# Designing a minibinder for the acetolactate synthase small subunit

The target is the acetolactate synthase small subunit.

Target sequence: MKRIITAIVYNHAGVLNRIISVLNRRQFNIESITVGEAEKDISHMTIVIQIENLAEAEQVIKQIHKQIEVLKASDITEEPHIERELALIKIHAPPSMRTEIHSLILPFRADIVDVGQKTLTIQVVGTQEKIRACIEILRPYGIKKIARTGITSLKRG

Starting binder sequence: SRESMAVVEQRGVSIVLILVDGWLTVSLRTEGNPPNEVIREALGEAAVEAIELYREQGIPLTEETKAWIRRIFDHVFPRAVRRAERRARRRRH

Predicted complex (target, then binder):
């Protein structure tokens, strides 16, 4: 089962590497870790893992909290939350196809962020399901590269 | 706004770096449970790519920016900076 864990951490040397090493050594399947600065010397982490049971989720939280830099870690999976992922999708798009492509991405509220001679790069932000659907709509043109951040998530309220 | 990104892929590890207006976001994705050495190698290459992203946007590597990168890429950052500086020197030629 998939779990979404958020952590507030001090930006000390090696915190990301240590968290990754601890989780990987215990053989938790890390789907993604996203880290960004939330404020000076404080970062927000969103950790997505696959686990076999909820007892493992509690163990993951305990292991993360053992790191001195971790101020707070929470499993927010079953709480009301907002999740967003950014994807950049580079596709084959000669000029003759671009009006069609623009129409296809409009319902996703996606943006064209780069124009090459025969390529377009499309930015889409949303849930994993929205991004997956956007990729599938664009796949017939020929996907040249996809870059996905994994989710960033916060509890609602 | 200025947006740049890089992707590092190693056996079972994908790292995405996004730099928006000087703000770096780092995301790591895995398939299965890659060995720690593979993850460390990928993080090392990601540190190099992070430095290059700052250069592509024309953002100087201030001590604050280097400290932020160091906190993310702890084990490999000093080597990554030296490698990026050598690459930049060759490209100017």
């Amino acid at each position: 089962m998939k779990r979404i864990i958020t952590a507030i951490v001090y930006n000390h040397a090696g915190v990301l590497n240590r968290i990754i090493s601890v989780l990987n050594r215990r053989q938790f399947n890390i789907e993604s870790i996203t880290v960004g600065e939330a404020e000076k010397d404080i970062s927000h982490m969103t950790i997505v893992i696959q686990i076999e049971n909820l007892a493992e989720a509690e163990q993951v939280i305990k292991q993360i909290h053992k790191q001195i830099e971790v101020l707070k870690a929470s499993d927010i999976t079953e709480e009301p939350h907002i999740e967003r992922e950014l994807a950049l999708i580079k596709i084959h798009a000669p000029p003759s196809m671009r009006t069609e492509i623009h129409s296809l991405i409009l319902p996703f509220r996606a943006d064209i962020v780069d124009v090459g001679q025969k390529t377009l790069t499309i930015q889409v932000v949303g849930t994993q399901e929205k991004i997956r659907a956007c990729i599938e709509i664009l796949r017939p043109y020929g996907i040249k590269k996809i870059a996905r951040t994994g989710i960033t998530s916060l509890k609602r309220g | 706004s200025r947006e740049s990104m890089a992707v590092v892929e190693q056996r079972g590890v994908s790292i995405v770096l996004i730099l928006v207006d000087g703000w770096l976001t780092v995301s790591l994705r895995t398939e299965g449970n890659p060995p720690n050495e593979v993850i460390r190698e990928a993080l090392g290459e990601a540190a190099v790519e992070a430095i290059e992203l700052y250069r592509e946007q024309g953002i100087p590597l201030t001590e604050e920016t280097k400290a932020w990168i160091r906190r993310i890429f702890d084990h490999v950052f000093p080597r990554a900076v030296r490698r990026a500086e050598r690459r930049a020197r060759r490209r100017r030629h």

All structures and binding outcomes described here are computed predictions, and none has been measured.

## The helices and the pairing strand

The first mutant, I39L+W68T, comes out behind its parent (the best design so far) in the prediction. In the parent, I39 of helix 1 rests against target I20 and N24, while W68 of helix 2 covers target N11, G36 and E37. Threonine probably covers less of that surface, but the mutant cannot be placed reliably, and either mutation could be responsible.

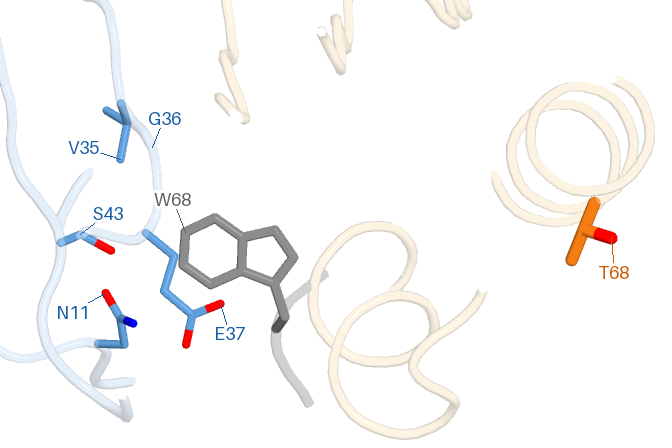
W68T overlaid on the parent's pose near target N11, G36 and E37, with the old side chain gray, the new one orange and target residues blue. Each close-up shows one of several predicted models, with close polar atoms joined by dashes; the text goes by what most predictions agree on, which may be fewer bonds.

W68R+D74N is predicted to be about level with the parent. Binder R68 only grazes target E37, which instead forms a salt bridge with binder R71. In the loop after helix 2, residue 74 shifts from target G14 to A13. The new charge pair may offset the lost tryptophan packing. The parent is kept.

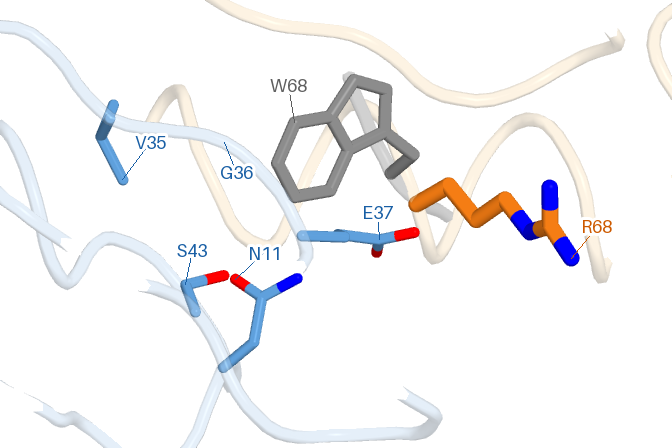
W68R beside target N11, G36 and E37.

With V16I+L28E, the mutant falls far behind in the prediction. The parent's V16, on strand 2, touches target A147 and R148, and its L28, on strand 3, pairs with target I33 through backbone hydrogen bonding. No dependable complex emerges, though a charge beside paired strands, where water may be scarce, is a plausible liability.

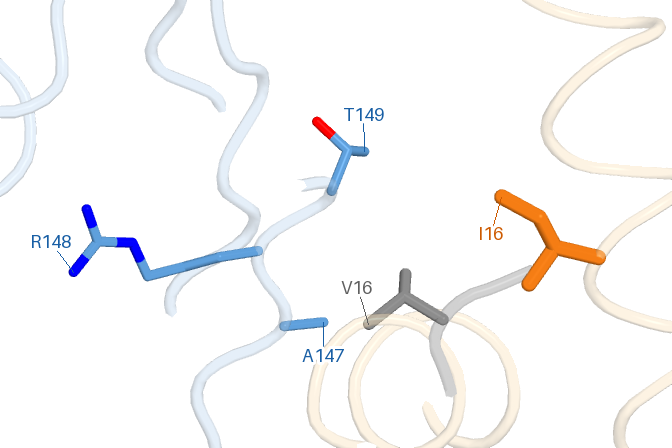
V16I overlaid on the parent's pose near target A147, R148 and T149.

## Strands 1 and 2 and the loop after helix 2

The prediction puts E3H+D74A roughly even with the parent. On binder strand 1, E3 hardly reaches target V113 and Q123, whereas histidine lies against the valine and hydrogen-bonds to the glutamine. Binder A74 trades target G14 for A13, and binder I18 picks up target L86. Added contacts need not improve a design, and neither mutation is retained.

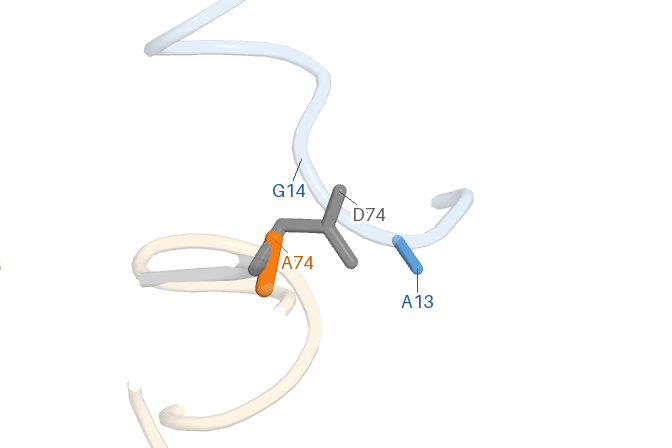
D74A next to target A13 and G14.

I18R+D74F also ties approximately with the parent in the prediction and is set aside. Binder residue 18 moves from target T149 to L86, and the F74 ring spans target A13 and G14. Binder M5 exchanges target A147 for L86, while V16 loses target R148, so gains and losses may cancel.

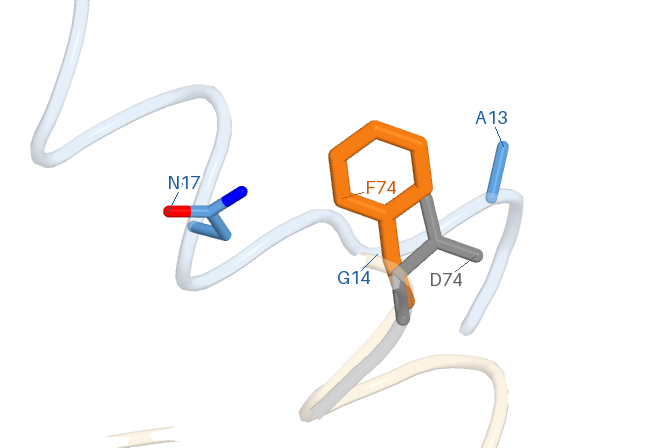
D74F near target A13, G14 and N17.

## Helices 1 and 2 and the neighboring strand

N36L+R71K comes out ahead in the prediction and becomes the parent. On helix 1, N36 gives up a hydrogen bond to target N24, and leucine settles against S21 of the target helix. On helix 2, K71 keeps the backbone bond to target G14 but, in this model, lacks arginine's hydrogen bond to target N11 and salt bridge to D41. Nonpolar packing between helices may outweigh those losses, although neither mutation is tested alone.

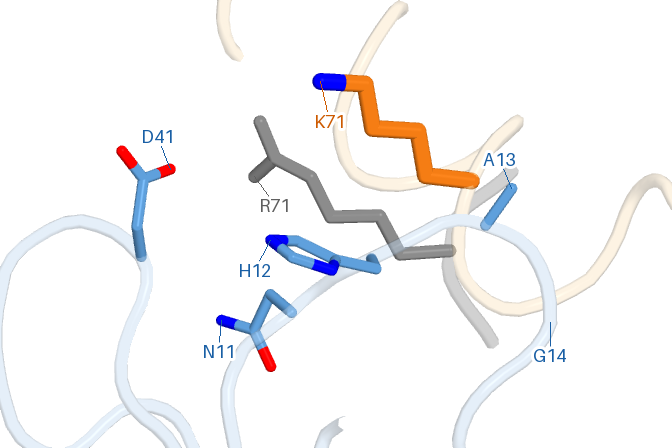
R71K among target N11, H12, G14 and D41.

W23K+I39Y moves ahead in the prediction, and both mutations are carried forward. On strand 3, lysine keeps little of tryptophan's contact with target E37. On helix 1, tyrosine retains target I20 and also reaches I30, suggesting that a large ring suits this hydrophobic patch.

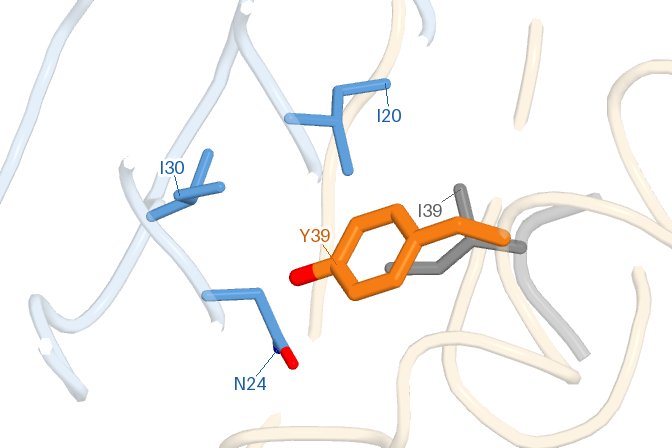
I39Y beside target I20, N24 and I30.

R29E+D74S lands far behind in the prediction. The parent's R29, on strand 3, lies along target R148, T149 and G150, and its D74 touches target A13 and G14. Glutamate might seem a better neighbor for the positive R148, yet the mutant has no reliable docked structure. Arginine's packing may matter more than the repulsion, though D74S could contribute.

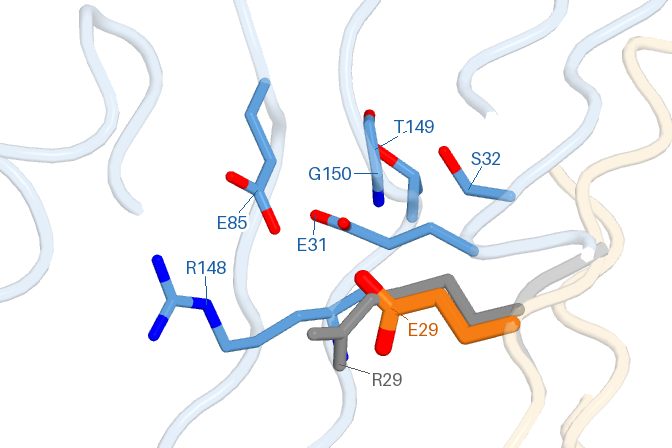
R29E near target E85, R148, T149 and G150.

For W68R+K71R, the prediction places the mutant ahead, making it the new parent. Packing on target E37 gives way to a salt bridge from R68. R71 bridges to target D41, as K71 does in the parent's model, and extends its backbone bonding from target G14 to V15. Binder V26 and L43 also gain contact with target L16. Complementing the acidic patch plausibly helps, but the same arginine pair brought no gain in W68R+D74N, so context seems to matter.

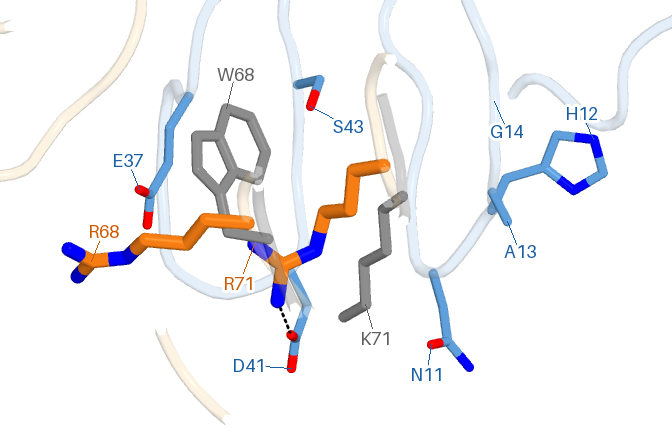
W68R and K71R with target N11, G14, E37 and D41.

## Strand 3, helix 2 and the loops

S27M+R71L+H75T trails the parent by a wide margin in the prediction. On strand 3, methionine still touches target T34 and T149 but lacks serine's hydrogen bonds to them. L71 packs against target N11, V15 and V35 but cannot form the salt bridge to D41. Loop residue 75, previously without a stable contact, merely brushes target N17. The new packing apparently fails to replace the polar bonds.

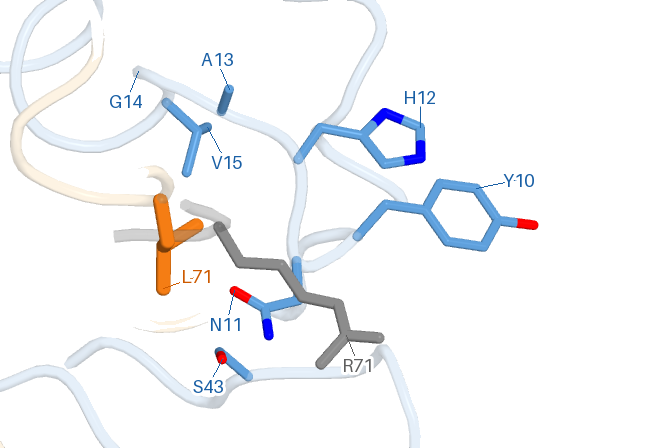
R71L near target N11, G14 and V15.

R29Q+F73L comes out far behind in the prediction. Glutamine keeps target T149 and G150, but losing the like charge near target R148 comes with losing the packing there. In the loop, F73's faint contact with target G14 and N17 disappears. Binder I72 also loses its backbone bond to target L16 and its contact with V35, so part of the cost may be indirect.

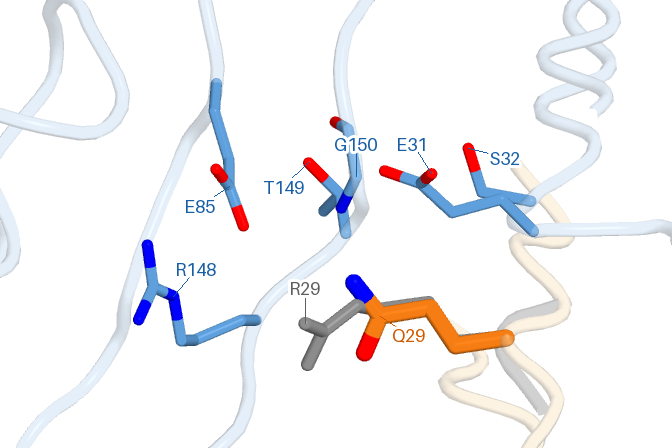
R29Q beside target R148, T149 and G150.

The prediction ranks P60E+D74N behind the parent. Binder loop position 60 makes no lasting target contact with either side chain, and N74 sits more fully against target N17 than aspartate does. These contacts do not explain the result, although removing a proline might loosen the binder's own fold.

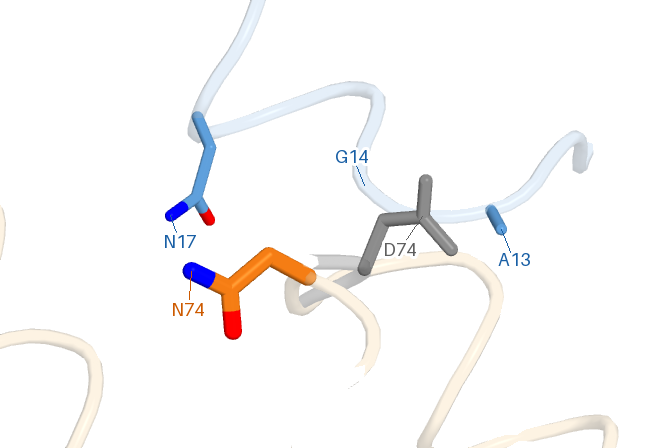
D74N near target A13, G14 and N17.

T30S+E45D+R70S pulls ahead in the prediction and takes over as parent. On strand 3, S30 preserves threonine's hydrogen bonds to the backbone of target I30 and E31. On helix 2, S70 preserves the backbone bond to target G14, while position 45 on helix 1 has no consistent contact before or after. The unchanged contacts leave the gain unexplained.

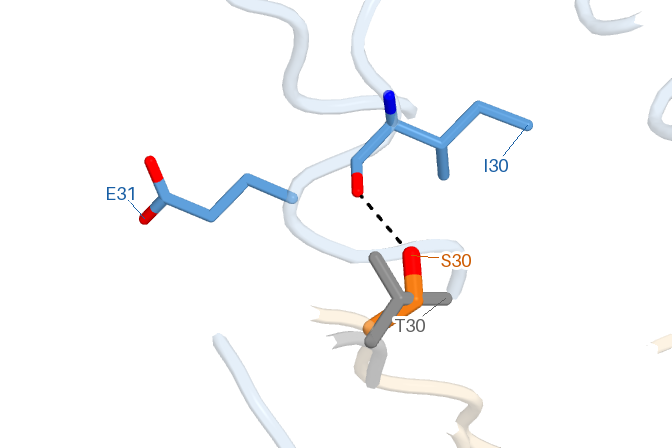
T30S alongside target I30 and E31.

R29K+R71T+D74N drops behind in the prediction. K29 gains a salt bridge to target E85 but stops packing against R148. T71 keeps the backbone bonds to target G14 and V15, yet loses the N11 hydrogen bond and D41 salt bridge. N74 still touches target N17, without the earlier hydrogen bond. The new charge pair seems insufficient to repay these losses.

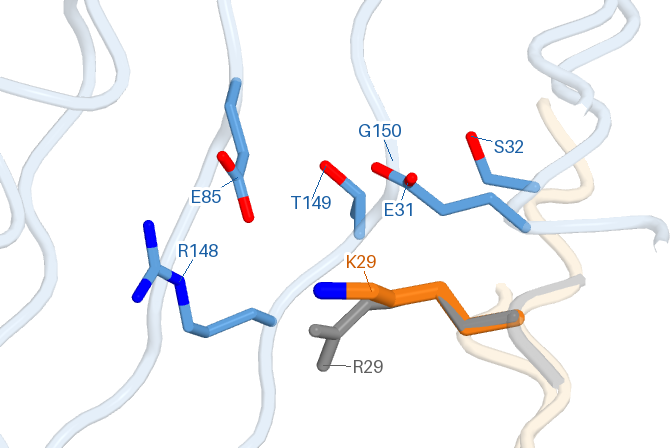
R29K near target E85, R148 and T149.

With L28E+D74H, the design is predicted to fall far behind. The parent's L28 and D74 use their backbones to bond with target I33 and N17, respectively, and the mutant cannot be positioned with confidence. Both mutants containing L28E fare very poorly, which casts suspicion on glutamate here without isolating it.

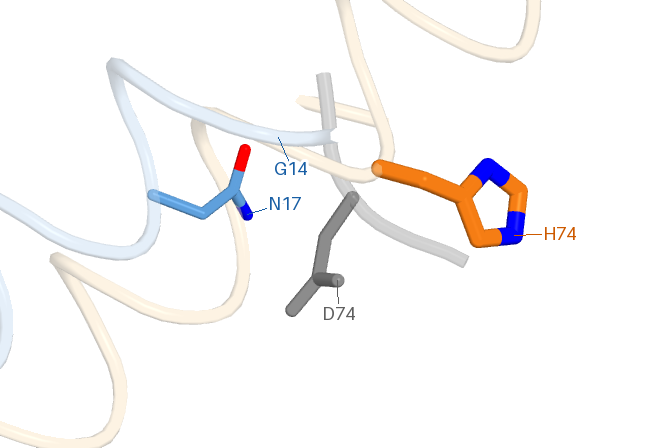
D74H overlaid on the parent's pose near target G14 and N17.

T25A+S30H+D74T ends up far behind in the prediction. In the parent, T25 on strand 3 skims target T34, V35 and G36, S30 bonds to target I30 and E31, and D74 engages target N17. A bulky histidine might disrupt the strand pairing, but without a trustworthy structure this remains conjecture.

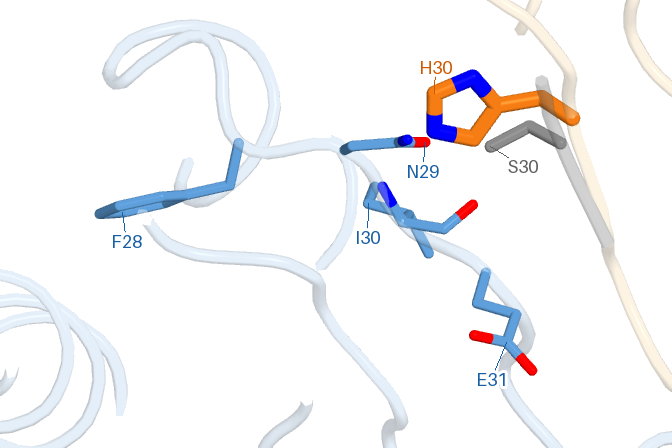
S30H beside target N29, I30 and E31.

## The hydrophobic and acidic patches

Y39L+R68N comes out far behind the parent in the prediction. L39 touches target I20 and N24 but no longer reaches I30. The short, neutral N68 loses the salt bridge to target E37, and binder R71 loses its hydrogen bond to target N11. Changes on either helix could account for the decline.

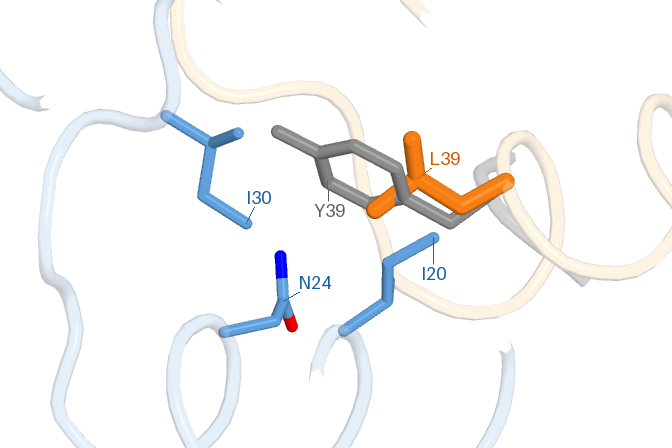
Y39L near target I20, N24 and I30.

## What the target wants from a binder

The best design carries W23K+T30S+N36L+I39Y+E45D+W68R+R70S, with position 71 back at its starting arginine. It comes out far ahead of the start in the prediction, and its interface is modelled with confidence.

Best binder sequence: SRESMAVVEQRGVSIVLILVDGKLTVSLRSEGNPPLEVYREALGDAAVEAIELYREQGIPLTEETKARISRIFDHVFPRAVRRAERRARRRRH

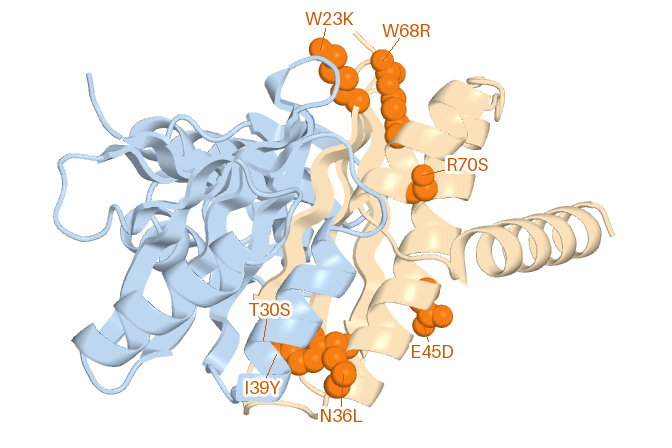
The whole complex, with the target pale blue, the binder pale orange and side chains that differ from the start as orange spheres.

The predictions favor a binder strand whose positions 26, 28 and 30 pair with the backbone of target V35, I33 and E31. Along it, they favor small hydroxyl side chains at 27 and 30, leucine at 28, and arginine at 29, despite the nearby target R148.

On binder helix 1, the preferred surface is largely nonpolar: L36 against target S21 and N24, aromatic Y39 across target I20 and I30, and L43 against target L16 and I20. On helix 2, long, positive side chains at 68 and 71 meet target E37 and D41, while the backbone of binder residues 70 to 72 bonds to target G14 through L16.

The predictions disfavor designs with acidic residues at binder 28 or 29, bulky ones at 27 or 30, or neutral replacements for R68 and R71. No mutant that replaces binder D74 comes out ahead. Because every mutant combines mutations, these preferences for individual positions remain inferences.